# Mutating a minibinder against a Fic family toxin

The target is the toxin component of a Fic family toxin-antitoxin system.

Target sequence: MNLEIDLSWLLMTAEQYTPGDPTVTDYGSLLAAITRHQARIFDIAVYPEPQDRAAALMQQLIRVPALERSNELYATAVAYAYLVAGGCNVATTAREVRSLARAIREGKIAVDGIAERLGTWIVDEAEGEGVAGEDGPEESDGEGD

Starting binder: MNKQFLLGFLKILFQYAADEGIEVSPKIIRRAKRLIEEMKDDPNAREALAALRAYEEAERRRQ

Folding the sequences together gives this model.
């Protein structure tokens, strides 16, 4: 599913998941994130995969903070929620989140690298890591693909 | 949003906040507790609860 989000979605995410209930200090950054993640050039999506679009959102919100504080967690919540709302199963850790957010804040990773990292968070219900499939659907199986 | 995946994010939120010394608003904590209780038989709810408890302990030590 090619989910496109809007300002209402971003504000709801901030309200629901951002610690400290911070106020918005730069609505322009929110609008930039919206425009960026759905960008097209000559009818070609600039960010064609869900993790590409999530990376565009996350990078924008960390590099140009929209809230008075907690922008790294907010941007992570946006990226996480975007992937889940788009139908992805997501698994990650606080350590990975912290590492990626810091790399973005410090300008040490470009959007393609961010998308690659986010892509590693997307797990397959049938193939999470192999075919060790028990009975039951959606085991933690690993699969090459 | 699927409640099972929301539990996964809440675990990350509380672990991150505990590690970084970030205060989580009472509103978010109340919502997390309600979801955890609603889904208390789900293993993800148990993990989220453990993360919440660790966050609360870390917060007490800073005060």
């Amino acid at each position: 599913m090619n989910l496109e989000i809007d300002l209402s979605w971003l504000l709801m995410t901030a309200e629901q998941y951002t610690p400290g209930d911070p106020t918005v200090t730069d609505y322009g950054s929110l609008l930039a994130a919206i425009t960026r993640h759905q960008a097209r050039i000559f009818d070609i999506a600039v960010y064609p995969e869900p993790q590409d679009r999530a990376a565009a959102l996350m990078q924008q919100l960390i590099r140009v903070p929209a809230l008075e504080r907690s922008n790294e967690l907010y941007a992570t919540a946006v990226a996480y929620a975007y992937l889940v709302a788009g139908g992805c199963n997501v698994a990650t850790t606080a350590r990975e989140v912290r590492s990626l957010a810091r790399a973005i804040r410090e300008g040490k990773i470009a959007v393609d690298g961010i998308a690659e990292r986010l892509g590693t968070w997307i797990v397959d219900e049938a193939e999470g890591e192999g075919v060790a499939g028990e009975d039951g659907p959606e085991e933690s199986d690993g699969e090459g693909d | 949003m699927n409640k099972q995946f929301l539990l996964g994010f809440l675990k990350i939120l509380f672990q991150y906040a505990a590690d970084e010394g970030i205060e989580v608003s009472p509103k978010i904590i109340r919502r997390a507790k309600r979801l955890i209780e609603e889904m208390k038989d789900d293993p993800n709810a148990r993990e989220a609860l453990a993360a919440l408890r660790a966050y609360e302990e870390a917060e007490r030590r800073r005060q």

Every structure and outcome here comes from computer prediction, not from an assay.

## Round 1: L6E

L6E, in the binder's first helix, ranks far better than the starting design and becomes the running best. Leucine only rests against target Y17, whereas glutamate keeps that contact and adds a hydrogen bond to it. Binder I12 also picks up target T93. Tyrosine has both a ring and a hydroxyl, so a long side chain with a polar tip probably suits this spot better than a purely greasy one.

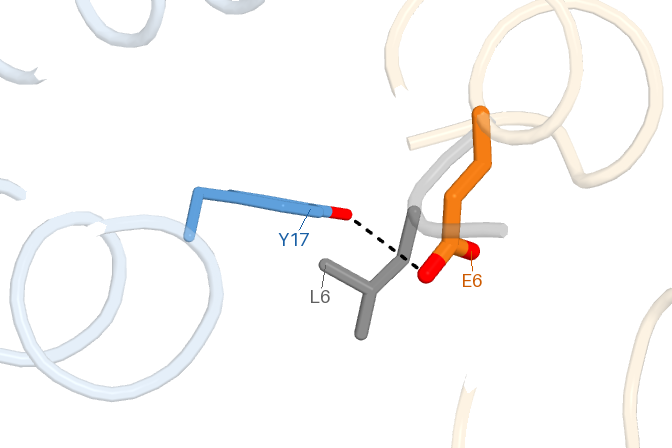
L6E beside target Y17, with the old side chain in gray, the new one in orange and target residues in blue. In every panel, a dashed line is a polar contact in that particular model; the text follows the consensus of the predictions, so the two can differ.

## Round 2: L10F/R31K

The calculation favors L10F/R31K, and both mutations carry forward. In helix 1, L10 has no consistent partner, but F10 reaches target Y17. In helix 2, R31 hydrogen-bonds to the backbone of target Q16, while K31 lies against Y17 instead. Surrounding that tyrosine more fully may be the benefit, though neither mutation can be credited alone.

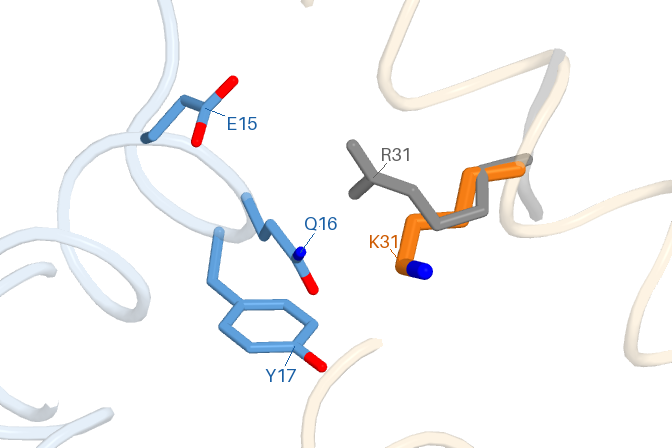
R31K with target E15, Q16 and Y17.

## Round 3: K11S/K27M

K11S/K27M scores below the running best and is dropped. Serine gives up only a glancing contact with target T92. In helix 2, K27 has a salt bridge to target D21 and a hydrogen bond to the backbone of target E15, and methionine replaces neither. Removing a positive charge near these acidic residues is a plausible cost, but the pair leaves the cause open.

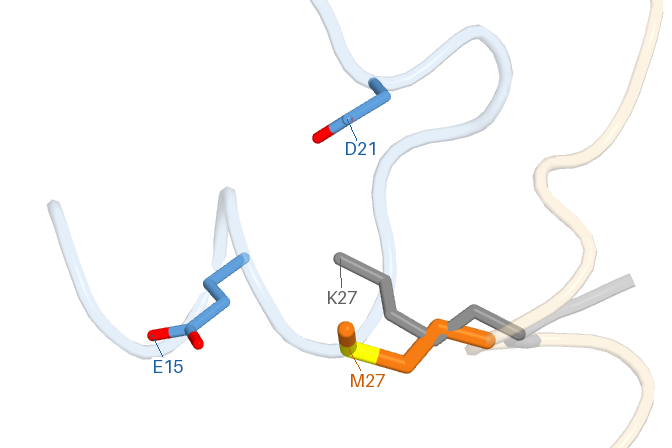
K27M with target E15 and D21.

## Round 4: L13D

L13D is predicted to be strongly deleterious, so leucine stays. From helix 1, L13 touches target P19 and L73, while aspartate keeps only P19. Neither residue can compensate a carboxylate for losing its water, which likely makes a charge expensive on this hydrophobic patch.

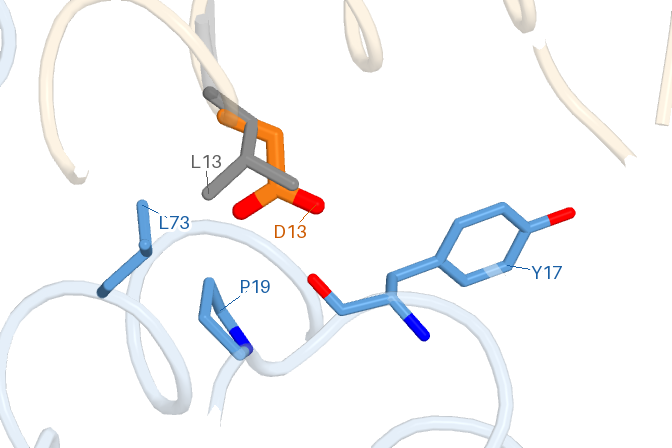
L13D with target Y17, P19 and L73.

## Round 5: I12M/L13M

I12M/L13M ranks better and becomes the running best. The binder shifts on the target, and position 12 trades target Y80 and T92 for T93 and A94 while keeping V97. M13 retains leucine's partners, target P19 and L73. Flexible, unbranched methionines may let the helix settle more comfortably while staying hydrophobic, though the gain belongs to the two together.

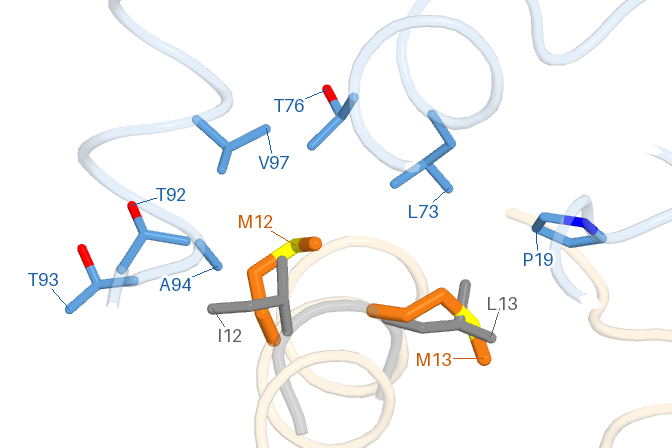
I12M/L13M among target P19, L73, T76, T92, T93, A94 and V97.

## Round 6: F5H/M13I

F5H/M13I is computed to be unfavorable and is not kept. Early in helix 1, histidine preserves the contacts with target Y80, V84 and V90, and adds hydrogen bonds to target N89 and the V90 backbone. I13 still touches target P19 and L73. However, binder F9 loses its backbone hydrogen bond to target Y80, and binder K31 leaves target Y17. A more polar ring or a β-branched helix residue could each cost more than the new bonds return.

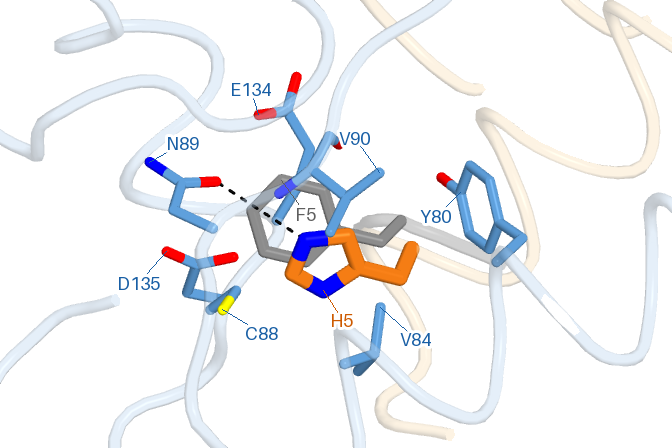
F5H with target residues including Y80, V84, N89 and V90.

## Round 7: Y16W

Y16W ranks far worse, leaving the running best unchanged. The helix 1 tyrosine hydrogen-bonds to target E72 and lies against L73, V97 and R98. Tryptophan spreads further, onto target T76 and A101, but loses the hydrogen bond. The site seems to prefer tyrosine's size and well-placed hydroxyl to extra contact area.

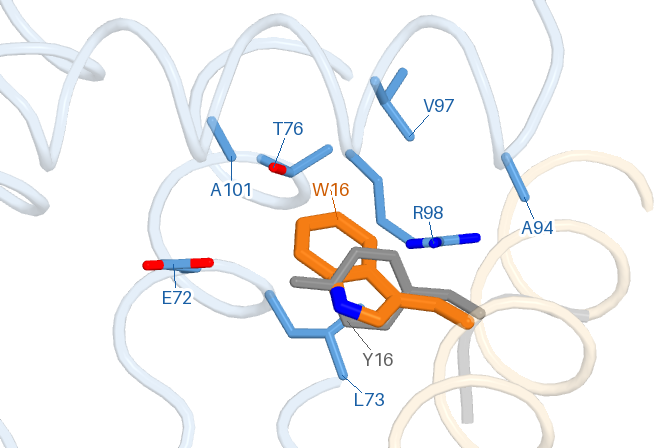
Y16W with target residues including E72, L73, T76, V97, R98 and A101.

## Round 8: F9V/M12L

F9V/M12L is strongly disfavored by the calculation and is discarded. Beforehand, binder F9 sits against target Y17, A77 and Y80, and binder M12 against target T93, A94 and V97. The variant cannot be placed reliably, so its contacts are unknown. Shrinking a central aromatic to valine could leave a gap, and the branched leucine may also fit poorly.

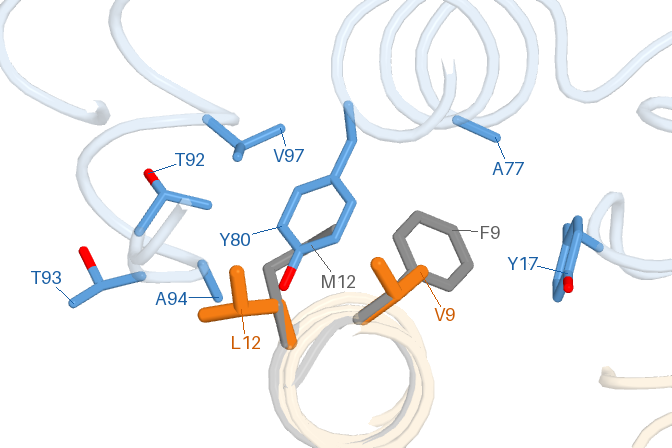
F9V/M12L laid onto the earlier design's pose, with target Y17, A77, Y80, T92, T93, A94 and V97.

## Round 9: Q4N

Q4N scores below the running best, so glutamine remains. Neither side chain holds a lasting contact with the target, and the only loss is between binder M1 and target A81. The contacts do little to explain this result; asparagine's weaker preference for helices is one possibility.

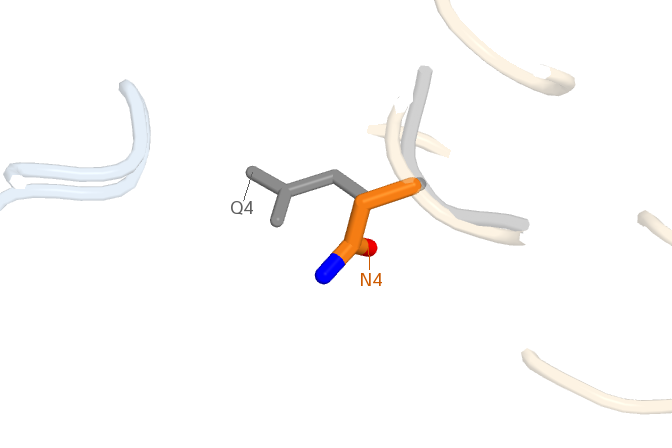
Q4N, with no target residue near enough to be drawn.

## Round 10: M12F

The binder mutation M12F is computed to be highly unfavorable and is set aside. Methionine fits against target T93, A94 and V97, but with phenylalanine the prediction finds no dependable arrangement of the complex. A rigid ring is probably too bulky for this space, even though it is also hydrophobic.

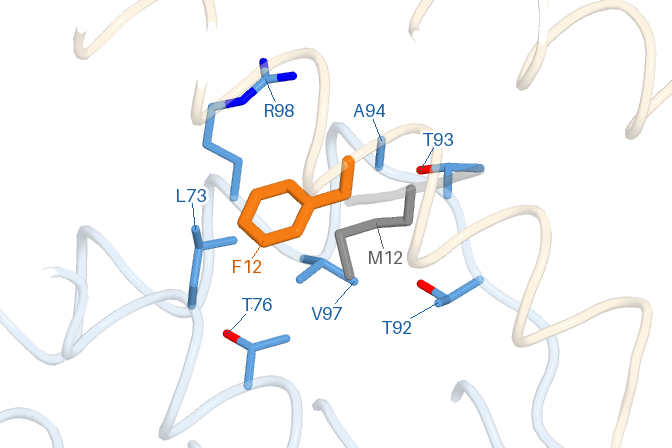
M12F with target residues including L73, T76, T93, A94 and V97.

## Round 11: E6L/K27A

E6L/K27A ranks far worse, and neither mutation is retained. Leucine still touches target Y17 but cannot hydrogen-bond to it, alanine gives up the salt bridges to target E15 and D21, and the binder moves. Round 1 suggests that going back to leucine is costly in itself, so the share due to K27A is uncertain.

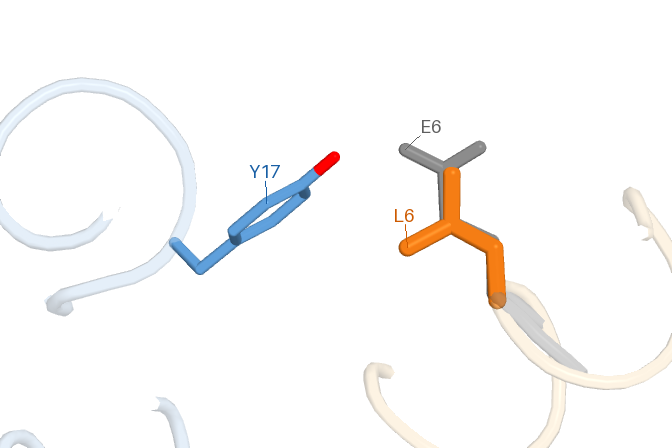
E6L beside target Y17, with the old binder laid onto the new pose.

## Round 12: E6S

With E6S, the design scores far below the running best, and glutamate stays. Serine keeps a hydrogen bond to target Y17 but no longer packs against it. The binder shifts, and its M1 loses target Y17, Y80 and A81. A hydrogen bond alone appears insufficient, and the length of the side chain probably matters.

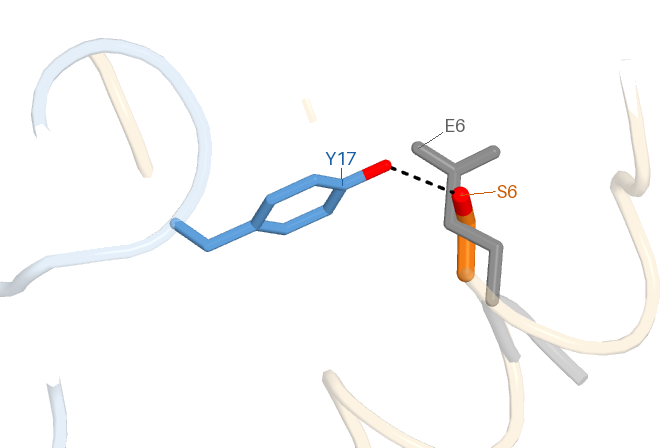
E6S next to target Y17.

## Round 13: Q15M

Q15M is predicted to be beneficial and joins the running best. Glutamine only grazes target A94, whereas methionine reaches from helix 1 onto target T93, A94 and V97. The binder also repositions: its M1 leaves target Y17, Y80 and A81 for target W9 and M12, and its N2 meets target W9. Covering a largely nonpolar patch plausibly helps, although the rearrangement may contribute too.

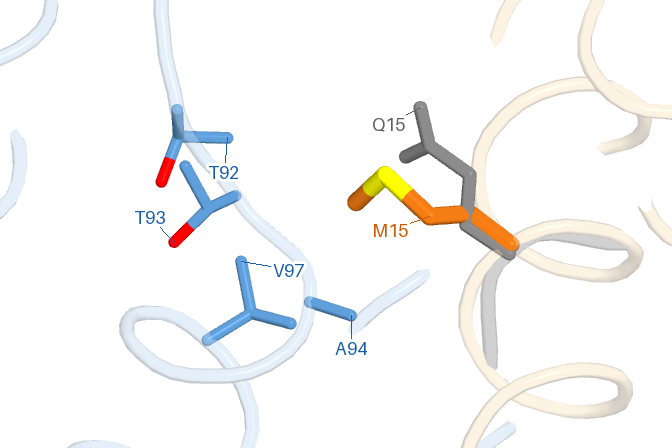
Q15M with target T92, T93, A94 and V97, the old binder laid onto the new pose.

## Round 14: N44M

N44M, in helix 3, is predicted to be neutral and is not adopted. Methionine turns a marginal contact with target V84 into a fuller one. That brings no clear gain, perhaps because the spot lies at the edge of the interface.

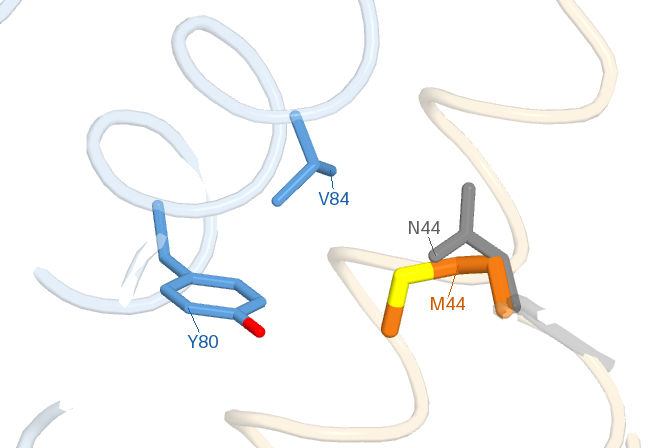
N44M near target Y80 and V84.

## Round 15: N2L/F9V

The calculation disfavors N2L/F9V, so the running best stands. In the N-terminal loop, L2 keeps target W9 and adds target M12. V9 holds on to target T13 and Y17 but loses Y74, A77 and V78, which phenylalanine reaches. Together with round 8, this suggests that position 9 needs a large side chain, although F9V is never tested alone.

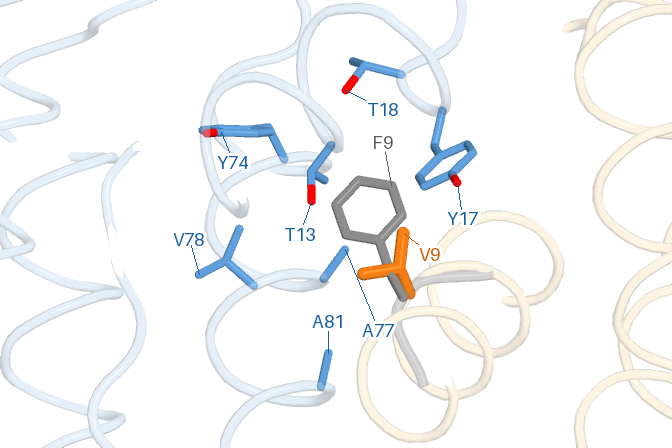
F9V with target residues including T13, Y17, Y74, A77 and V78.

## Round 16: E6K

E6K ranks about level with the running best, which keeps glutamate. Lysine lies against target Y17 without the hydrogen bond, and binder N2 loses target W9. In this pose, then, neither that bond nor a negative charge seems essential. Glutamate and lysine share a long chain ending in a polar group, a combination that leucine and serine both lack.

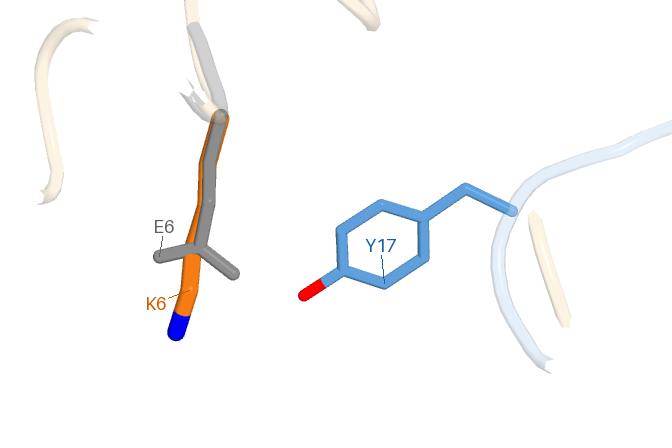
E6K alongside target Y17.

## Round 17: A17T

A17T is computed to make little difference and is not carried forward. In helix 1, alanine brushes target L73, and threonine is only loosely in touch with target P19 and L73. Binder M13, M15 and I22 lose contact with target L73, V97 and P19, respectively. The contacts do not explain why those losses are tolerated.

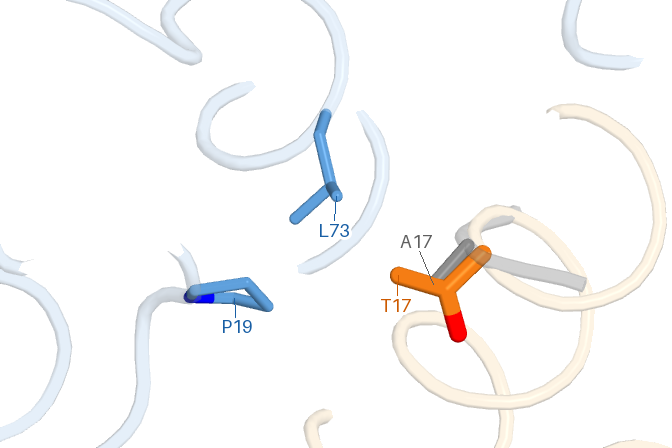
A17T near target P19 and L73.

## The final design: L6E/L10F/I12M/L13M/Q15M/R31K

The overall best is the design from round 13, which also carries the mutations from rounds 1, 2 and 5. It ranks far better than the start, and its interface is predicted with confidence.

Final binder: MNKQFELGFFKMMFMYAADEGIEVSPKIIRKAKRLIEEMKDDPNAREALAALRAYEEAERRRQ

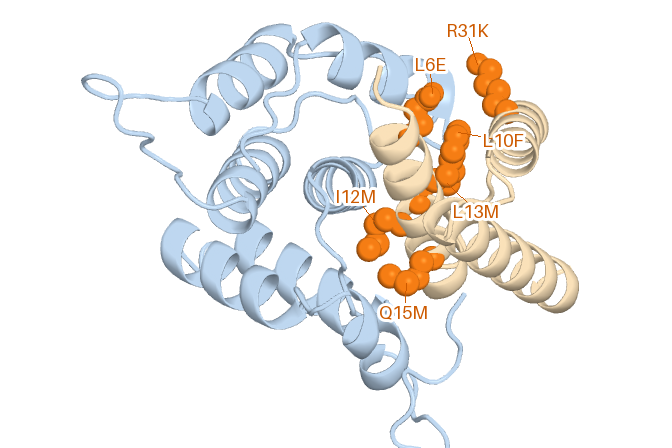
The final complex, with the target in pale blue, the binder in pale orange and side chains that differ from the start as orange spheres.

## What this target wants from a binder

The predictions favor a first helix with an aromatic and methionine-rich face. Binder F5 sits among target I5, W9, T13, V78, A81, Y82 and A85, and binder F9 spans target T13, Y17, Y74, A77 and V78. Flexible hydrophobics suit the next stretch: binder M12 meets target T76, A77, Y80 and V97, binder M13 covers target P19 and L73, and binder M15 covers target T93, A94 and V97.

Target Y17 is a hub, surrounded by binder E6, F9, F10, I28 and K31. Position 6 does best with a long, polar-tipped side chain of either charge. At position 16 the calculation prefers tyrosine, which hydrogen-bonds to target E72. Binder D19 and E20 form modelled salt bridges with target R98, though no round tests them.

The single mutations argue against aspartate at binder position 13, bulkier rings at 12 and 16, leucine or serine at 6, and asparagine at 4. With less certainty, the paired mutations argue against shrinking F9, making F5 polar or removing the charge of K27. Extra contacts alone do not ensure better predicted binding; the side chain's shape and polarity appear to matter as much.